# Editing a minibinder against an ArsR-family regulator

The target was an ArsR-family transcriptional regulator from Actinomycetota.

Target sequence: MTSTGHTDPATGSGLVDAALRAMAHPRRRAMLRVVRDGERTARELAEAAGTSPPDASRHLKILREAGLLTVRAEKTSRLYRLDPIQMAEVRAVLDEFWDDRLAALKVAAESMAAERPAQQDTA

Starting binder sequence: DRNIRIARDTVDVMMDIIDEARKNPNEKEVLETADKWVSDLEKKHPNSKLVRVAADLIRGAKNKHMLVVMAFQIAVILYEALERMEAQ

Computed backbone of the complex, before any changes:
């Protein structure tokens, strides 16, 4: 039996599971969507999620503990950014379980998005 | 707007599945609940190919890890489509 005193910060499947669970909350998804486009302050992320600063702080802590965000100080502000290493780990897990039927789903979803519903006002 | 409703309902079910998998340690119950919820979604939108494919993907997940990964992938794909539809 190998004693697992080896804790590699990049290899925890528990961290990927935590990242997926952290993404389940719609306010946290709103924050992640905005931070993908660039670094943001906590205030900006609270506004994106439509929530109060204290509630945003709790969500940001969850995202940081899941490894999805890192924080750096810039003058008097703290800037949150997406962690590219953790995102790569999440993507690697998703790629490992990629299913051809996901491609079919993507095609169906893209067809719906490209389709403009006809006005249903025919006499 | 019908397409937006179908995509939104599907994303909501995927998020519910992720939440259920996180909160309930009983794998059999989680898999059965996910099956029921996608079946209900199919009944709500019986002519949607998108819903049918999403339901098939969820039913194909053999354990909680696969289920969460699949629900997440479906949600990401549909969120991107929703952004396009809502920008119109």
């Amino acid at each position: 039996m190998t004693s697992t005193g080896h804790t590699d910060p990049a290899t925890g499947s528990g961290l990927v599971d935590a990242a997926l669970r952290a993404m389940a909350h719609p306010r946290r998804r709103a924050m992640l969507r905005v931070v993908r486009d660039g670094e943001r302050t906590a205030r900006e992320l609270a506004e994106a999620a439509g929530t109060s600063p204290p509630d945003a702080s709790r969500h940001l802590k969850i995202l940081r503990e899941a490894g999805l965000l890192t924080v750096r100080a810039e003058k008097t502000s703290r800037l949150y950014r997406l962690d590219p290493i953790q995102m790569a780990e999440v993507r690697a897990v998703l790629d490992e379980f990629w299913d051809d039927r996901l491609a079919a789903l993507k095609v169906a979803a893209e067809s719906m998005a490209a389709e403009r519903p006809a006005q249903q006002d025919t006499a | 707007d019908r397409n937006i409703r179908i995509a939104r309902d599907t994303v909501d079910v995927m998020m519910d599945i992720i939440d259920e998998a996180r909160k309930n340690p009983n794998e059999k119950e989680v898999l059965e609940t996910a099956d029921k919820w996608v079946s209900d979604l199919e009944k709500k939108h019986p002519n949607s190919k998108l819903v049918r494919v999403a339901a098939d993907l969820i039913r194909g997940a053999k354990n909680k890890h696969m289920l969460v990964v699949m629900a997440f992938q479906i949600a990401v794909i549909l969120y991107e489509a929703l952004e396009r539809m809502e920008a119109q």

The structures and binding effects were all computed rather than measured, so they may be mistaken.

## 1. p.Leu57Ile

Our first mutant, p.Leu57Ile, was predicted to bind better than the starting design. On binder helix 3, leucine had touched target Asp99, Arg101, Leu102 and Leu105, whereas isoleucine kept only Arg101 and Leu102. So why the gain? Perhaps the branched side chain let other residues settle: binder Met70 reached target Phe97, and new hydrogen bonds formed to target Arg101 and Arg116. This mutant became the parent sequence, the base for further edits.

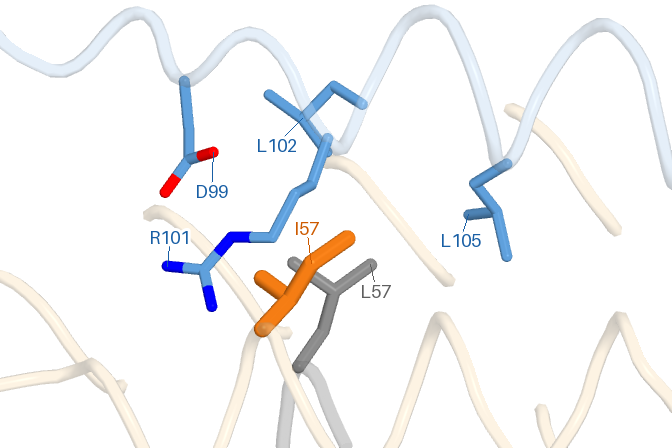
The p.Leu57Ile site, with the old side chain gray, the new one orange, and target Asp99, Arg101, Leu102 and Leu105 blue. Throughout, dashed lines are the polar contacts of just the one model drawn; the text follows the consensus of the predictions, so the two can differ.

## 2. p.Asp19Leu + p.Arg84Asn

With p.Asp19Leu + p.Arg84Asn, computed binding went down sharply. Asp19 on binder helix 1 had formed a salt bridge with target Arg21, and Arg84 on binder helix 4 had rested against target Ala113. Losing the charge pair is a plausible cause, but the edits came together and no reliable complex emerged.

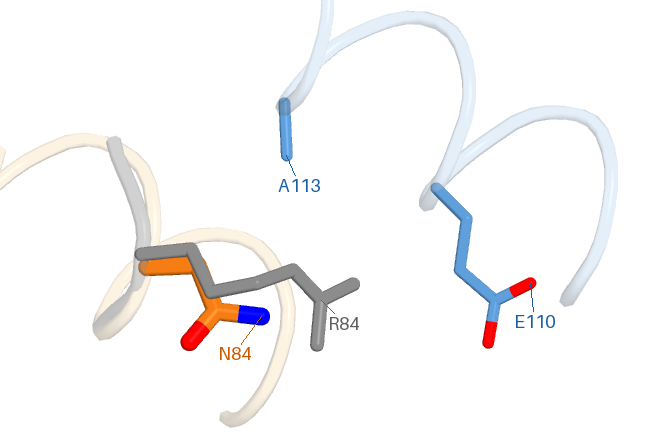
The p.Arg84Asn site beside target Glu110 and Ala113.

## 3. p.Val69Tyr + p.Gln88Trp

Next, p.Val69Tyr + p.Gln88Trp scored below the parent sequence. Val69 on binder helix 4 had met target Phe97, while the binder's terminal Gln88 had hydrogen-bonded to target Arg116. Either aromatic ring may have been too bulky, though the mutant's placement was too uncertain to tell.

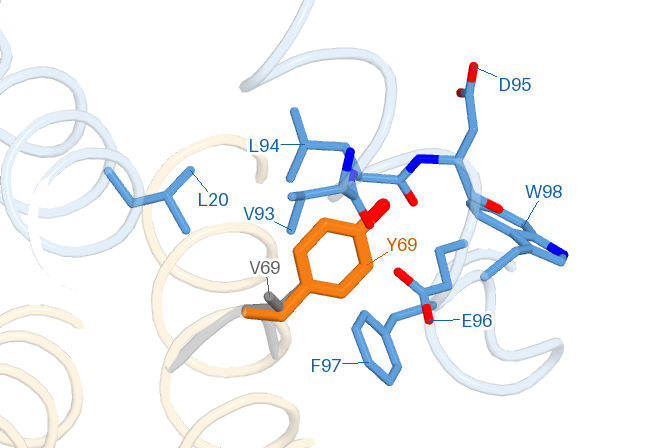
The p.Val69Tyr edit overlaid on the parent's pose, near target Leu20, Val93, Leu94 and Phe97.

## 4. p.Ala81Phe

Predicted binding was far weaker with p.Ala81Phe. This alanine on binder helix 4 had faced target Ala109, a pairing that lets helices approach closely. There was no dependable new structure, but we can infer that a phenyl ring had too little room.

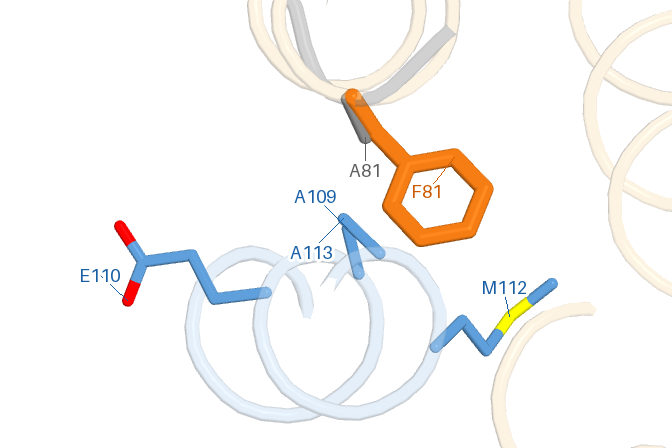
The p.Ala81Phe edit overlaid on the parent's pose, near target Ala109, Glu110, Met112 and Ala113.

## 5. p.Ile74Arg + p.Gln88Glu

The pair p.Ile74Arg + p.Gln88Glu was expected to reduce affinity greatly. Ile74 on binder helix 4 had lain against target Leu105, a greasy partner ill suited to a charge. Binder Gln88, the partner of target Arg116, changed too, and the binding geometry was unresolved, so we cannot blame arginine alone.

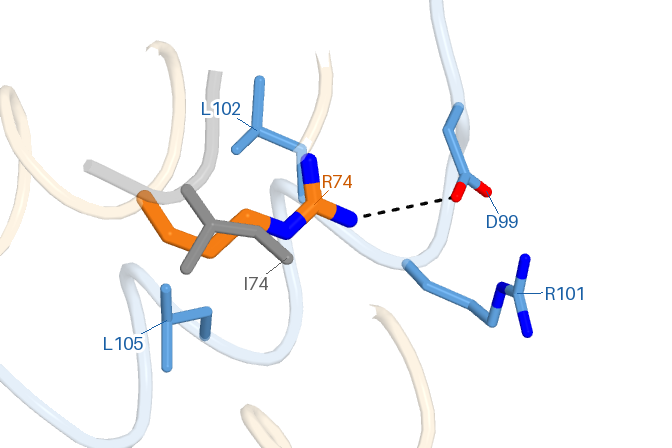
The p.Ile74Arg site with target Asp99, Arg101, Leu102 and Leu105.

## 6. p.Ile57Glu

Back on helix 3, p.Ile57Glu scored far below the parent sequence. Isoleucine had contacted target Arg101 and Leu102. You might expect glutamate to pair with that arginine, but no convincing arrangement appeared. Since both leucine and isoleucine fitted here, the site probably called for nonpolar surface.

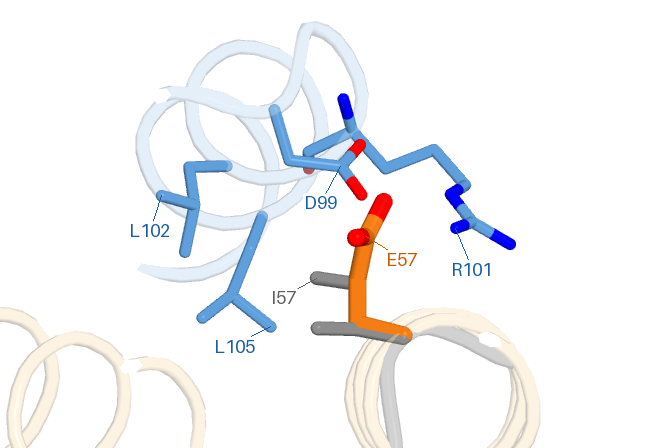
The p.Ile57Glu edit overlaid on the parent's pose, among target Asp99, Arg101, Leu102 and Leu105.

## 7. p.Phe72Tyr

The mutant p.Phe72Tyr was predicted to bind worse. From binder helix 4, phenylalanine had nestled among target Leu20, Met23, Ala24 and Leu94; tyrosine touched only Leu20 and Arg21. Its hydroxyl was probably costly to bury in that hydrophobic pocket. A new salt bridge between binder Arg22 and target Asp17 did not make up the loss.

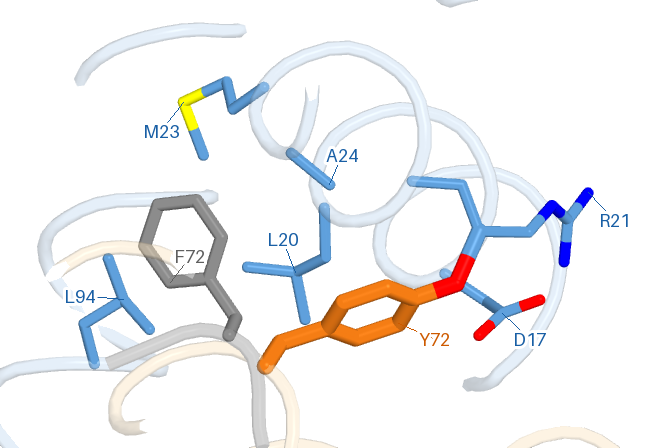
The p.Phe72Tyr site with target Leu20, Arg21, Met23, Ala24 and Leu94.

## 8. p.Met15Glu

Computed binding stayed about level with p.Met15Glu. This position on binder helix 1 traded contacts with target Arg21 and Ala24 for a salt bridge to target Arg29. The charge pair may have offset the lost packing, and the parent sequence was kept.

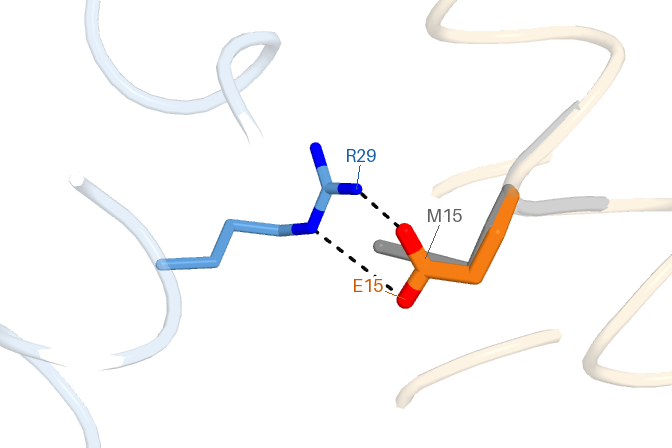
The p.Met15Glu site and target Arg29, with the old binder overlaid on the new pose.

## 9. p.Tyr79Met

For p.Tyr79Met, predicted binding was weaker. The tyrosine on binder helix 4 had leaned on target Ala24 and Pro26. Aromatic rings often stack well on proline, so methionine may have lacked the necessary flat face, although its own contacts could not be established.

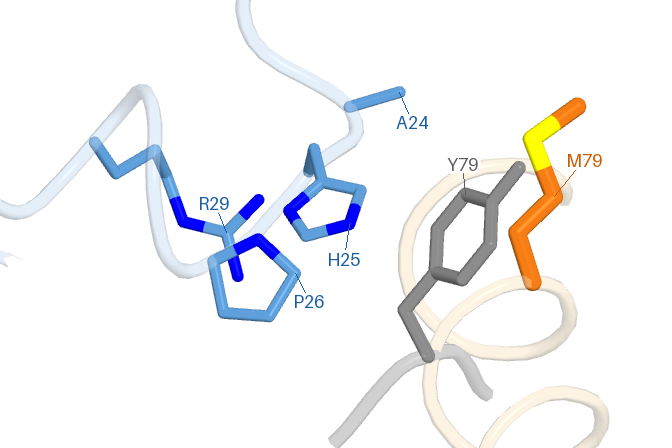
The p.Tyr79Met site beside target Ala24, His25, Pro26 and Arg29.

## 10. p.Arg2Gln

The edit p.Arg2Gln scored about the same as the parent sequence. At the start of binder helix 1, neither side chain engaged the target consistently. Hydrogen bonds to target Met112 and Arg116 disappeared elsewhere without evident cost. The edit was not retained.

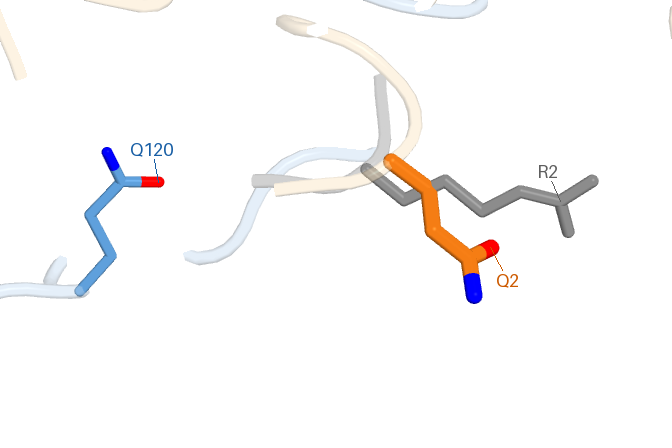
The p.Arg2Gln site with target Gln120.

## 11. p.Arg22Gly

With p.Arg22Gly, computed binding went up greatly. Arginine on binder helix 1 had contacted target Asp17 and Ala18, while glycine merely grazed target Arg21, which hardly explains a gain. But consider binder helix 4: Val69 now reached target Val93, and Gln73 met target Trp98 and hydrogen-bonded to the backbone of target Leu94. Removing a long side chain may have let that helix seat better. This mutant became the parent sequence.

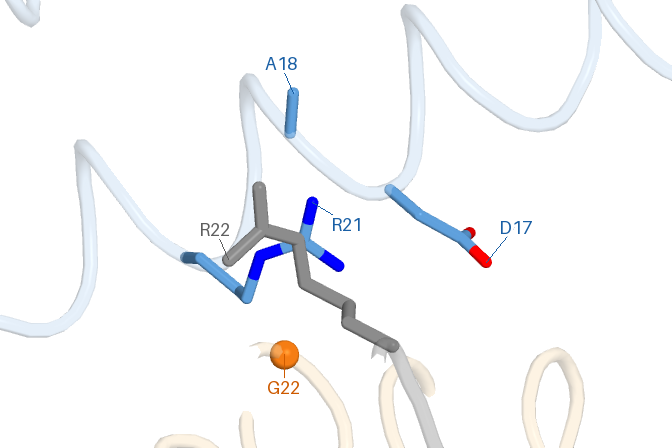
The p.Arg22Gly site facing target Asp17, Ala18 and Arg21.

## 12. p.Phe72Glu + p.Gln88Val

The combination p.Phe72Glu + p.Gln88Val was predicted to bind far worse. Binder Phe72 had filled the pocket around target Leu20 and Leu94, and binder Gln88 had hydrogen-bonded to the backbone of target Ala113. No trustworthy complex resulted. A charge in that pocket is the likely problem, given the tyrosine result, but valine may have contributed.

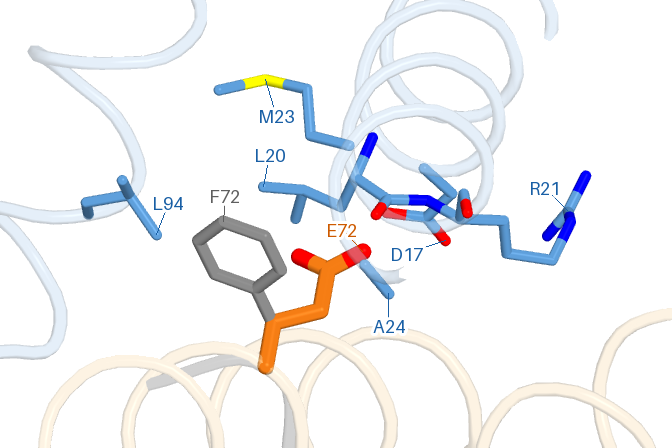
The p.Phe72Glu edit overlaid on the parent's pose, among target Leu20, Met23, Ala24 and Leu94.

## 13. p.Met15Arg + p.Ile77Arg

Predicted binding was much weaker for p.Met15Arg + p.Ile77Arg. Binder position 15 shifted from target Ala24 and His25 to His25 and Pro26. On binder helix 4, Ile77 had spanned target Trp98, Leu105 and Lys106, but arginine kept only Leu105, and binder Gln73 also lost Trp98. Poorer packing and repulsion from Lys106 could both have mattered, though neither edit was tested alone.

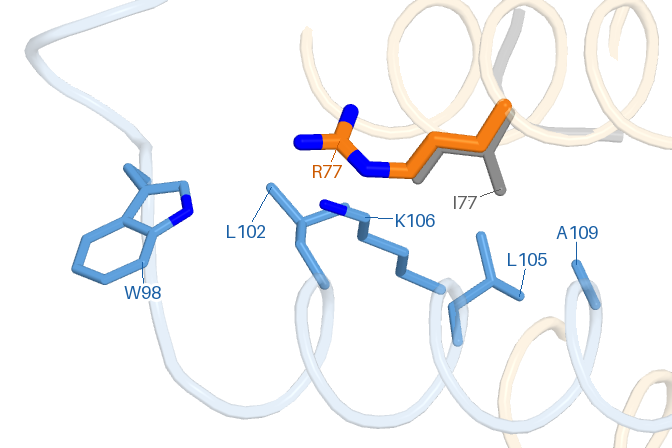
The p.Ile77Arg site with target Trp98, Leu102, Leu105 and Lys106.

## 14. p.Asp1Ser + p.Ala21Thr

Together, p.Asp1Ser + p.Ala21Thr were expected to enhance affinity. Neither original residue had held a lasting target contact. Now the binder's terminal Ser1 hydrogen-bonded to target Gln120, and Thr21 on binder helix 1 did so to target Arg21. Small polar residues seemed to suit these edges, though we cannot divide the credit. Both edits entered the parent sequence.

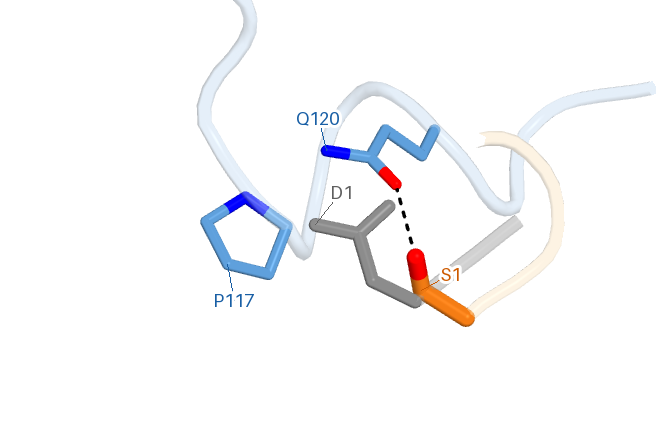
The p.Asp1Ser site near target Pro117 and Gln120.

## 15. p.Asn3Ala + p.Tyr79Leu

Computed binding went down with p.Asn3Ala + p.Tyr79Leu. On binder helix 1, alanine still touched target Met112 and Gln120 but lacked asparagine's hydrogen bonds to target Glu115 and the Met112 backbone. Binder position 79 lost its hold on target Pro26. Either loss could have contributed.

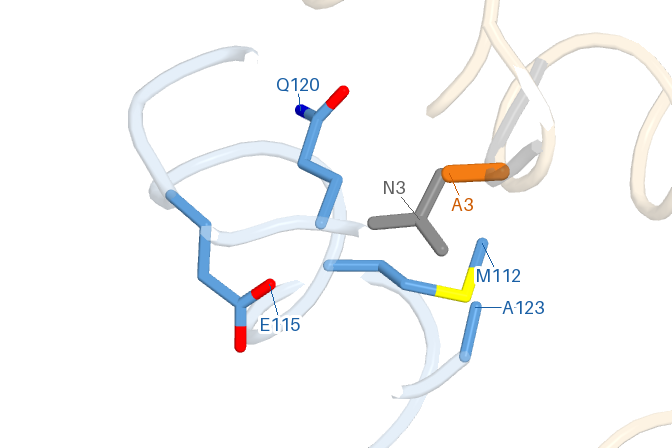
The p.Asn3Ala site with target Met112, Glu115, Gln120 and Ala123.

## 16. p.Ala7Leu + p.Tyr79Phe

The mutant p.Ala7Leu + p.Tyr79Phe left predicted binding essentially unchanged. Leu7 on binder helix 1 pressed against target Met112, which alanine had only brushed, and binder Phe79 preserved the contact with target Pro26, consistent with a preference for a ring. Hydrogen bonds at both binder termini were lost, perhaps cancelling any gain. Neither edit was carried forward.

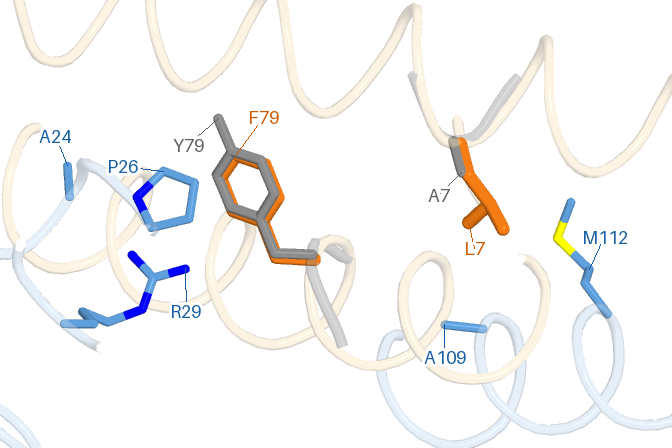
The p.Ala7Leu + p.Tyr79Phe sites with target Ala24, Pro26, Arg29, Ala109 and Met112.

## 17. p.Val69Trp

The edit p.Val69Trp scored far below the parent sequence. Tryptophan kept valine's contacts with target Leu20, Val93 and Phe97, and even added a hydrogen bond to target Asp17. However, binder His65 and Met66 lost Phe97, and binder Gln73 lost its bond to the backbone of target Leu94. The large ring probably wedged its neighbors on helix 4 away.

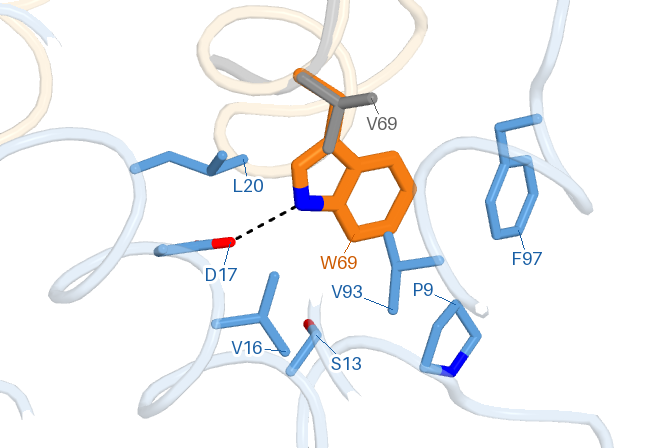
The p.Val69Trp site among target Asp17, Leu20, Val93 and Phe97.

## What the predictions favored

The best design was mutant 14, carrying p.Asp1Ser + p.Ala21Thr + p.Arg22Gly + p.Leu57Ile, and its predicted binding was far stronger than that of the starting design.

Final sequence: SRNIRIARDTVDVMMDIIDETGKNPNEKEVLETADKWVSDLEKKHPNSKLVRVAADIIRGAKNKHMLVVMAFQIAVILYEALERMEAQ

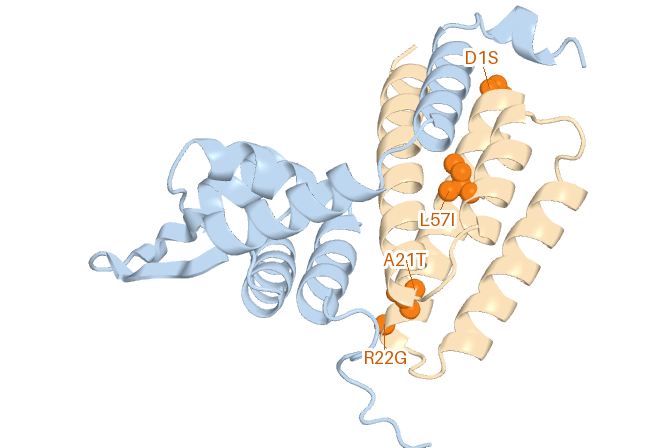
The whole final complex, with the target pale blue, the binder pale orange and side chains that differ from the start as orange spheres.

So what did this target want? The predictions favored a snug, largely hydrophobic face on binder helix 4: phenylalanine at 72 in the pocket around target Leu20 and Leu94, compact valine at 69, an aromatic ring at 79 against target Pro26, and alanine at 81 opposite target Ala109. Isoleucine suited binder position 57 and probably 74 and 77, where the evidence came only from paired edits.

Around that core, they favored glycine over arginine at binder position 22 and, less certainly, polar partners for the target's edges in binder Ser1, Asn3, Asp19 and Thr21. They argued against putting charges on the hydrophobic face, a hydroxyl on the ring at 72, or bulky side chains at 69 and 81.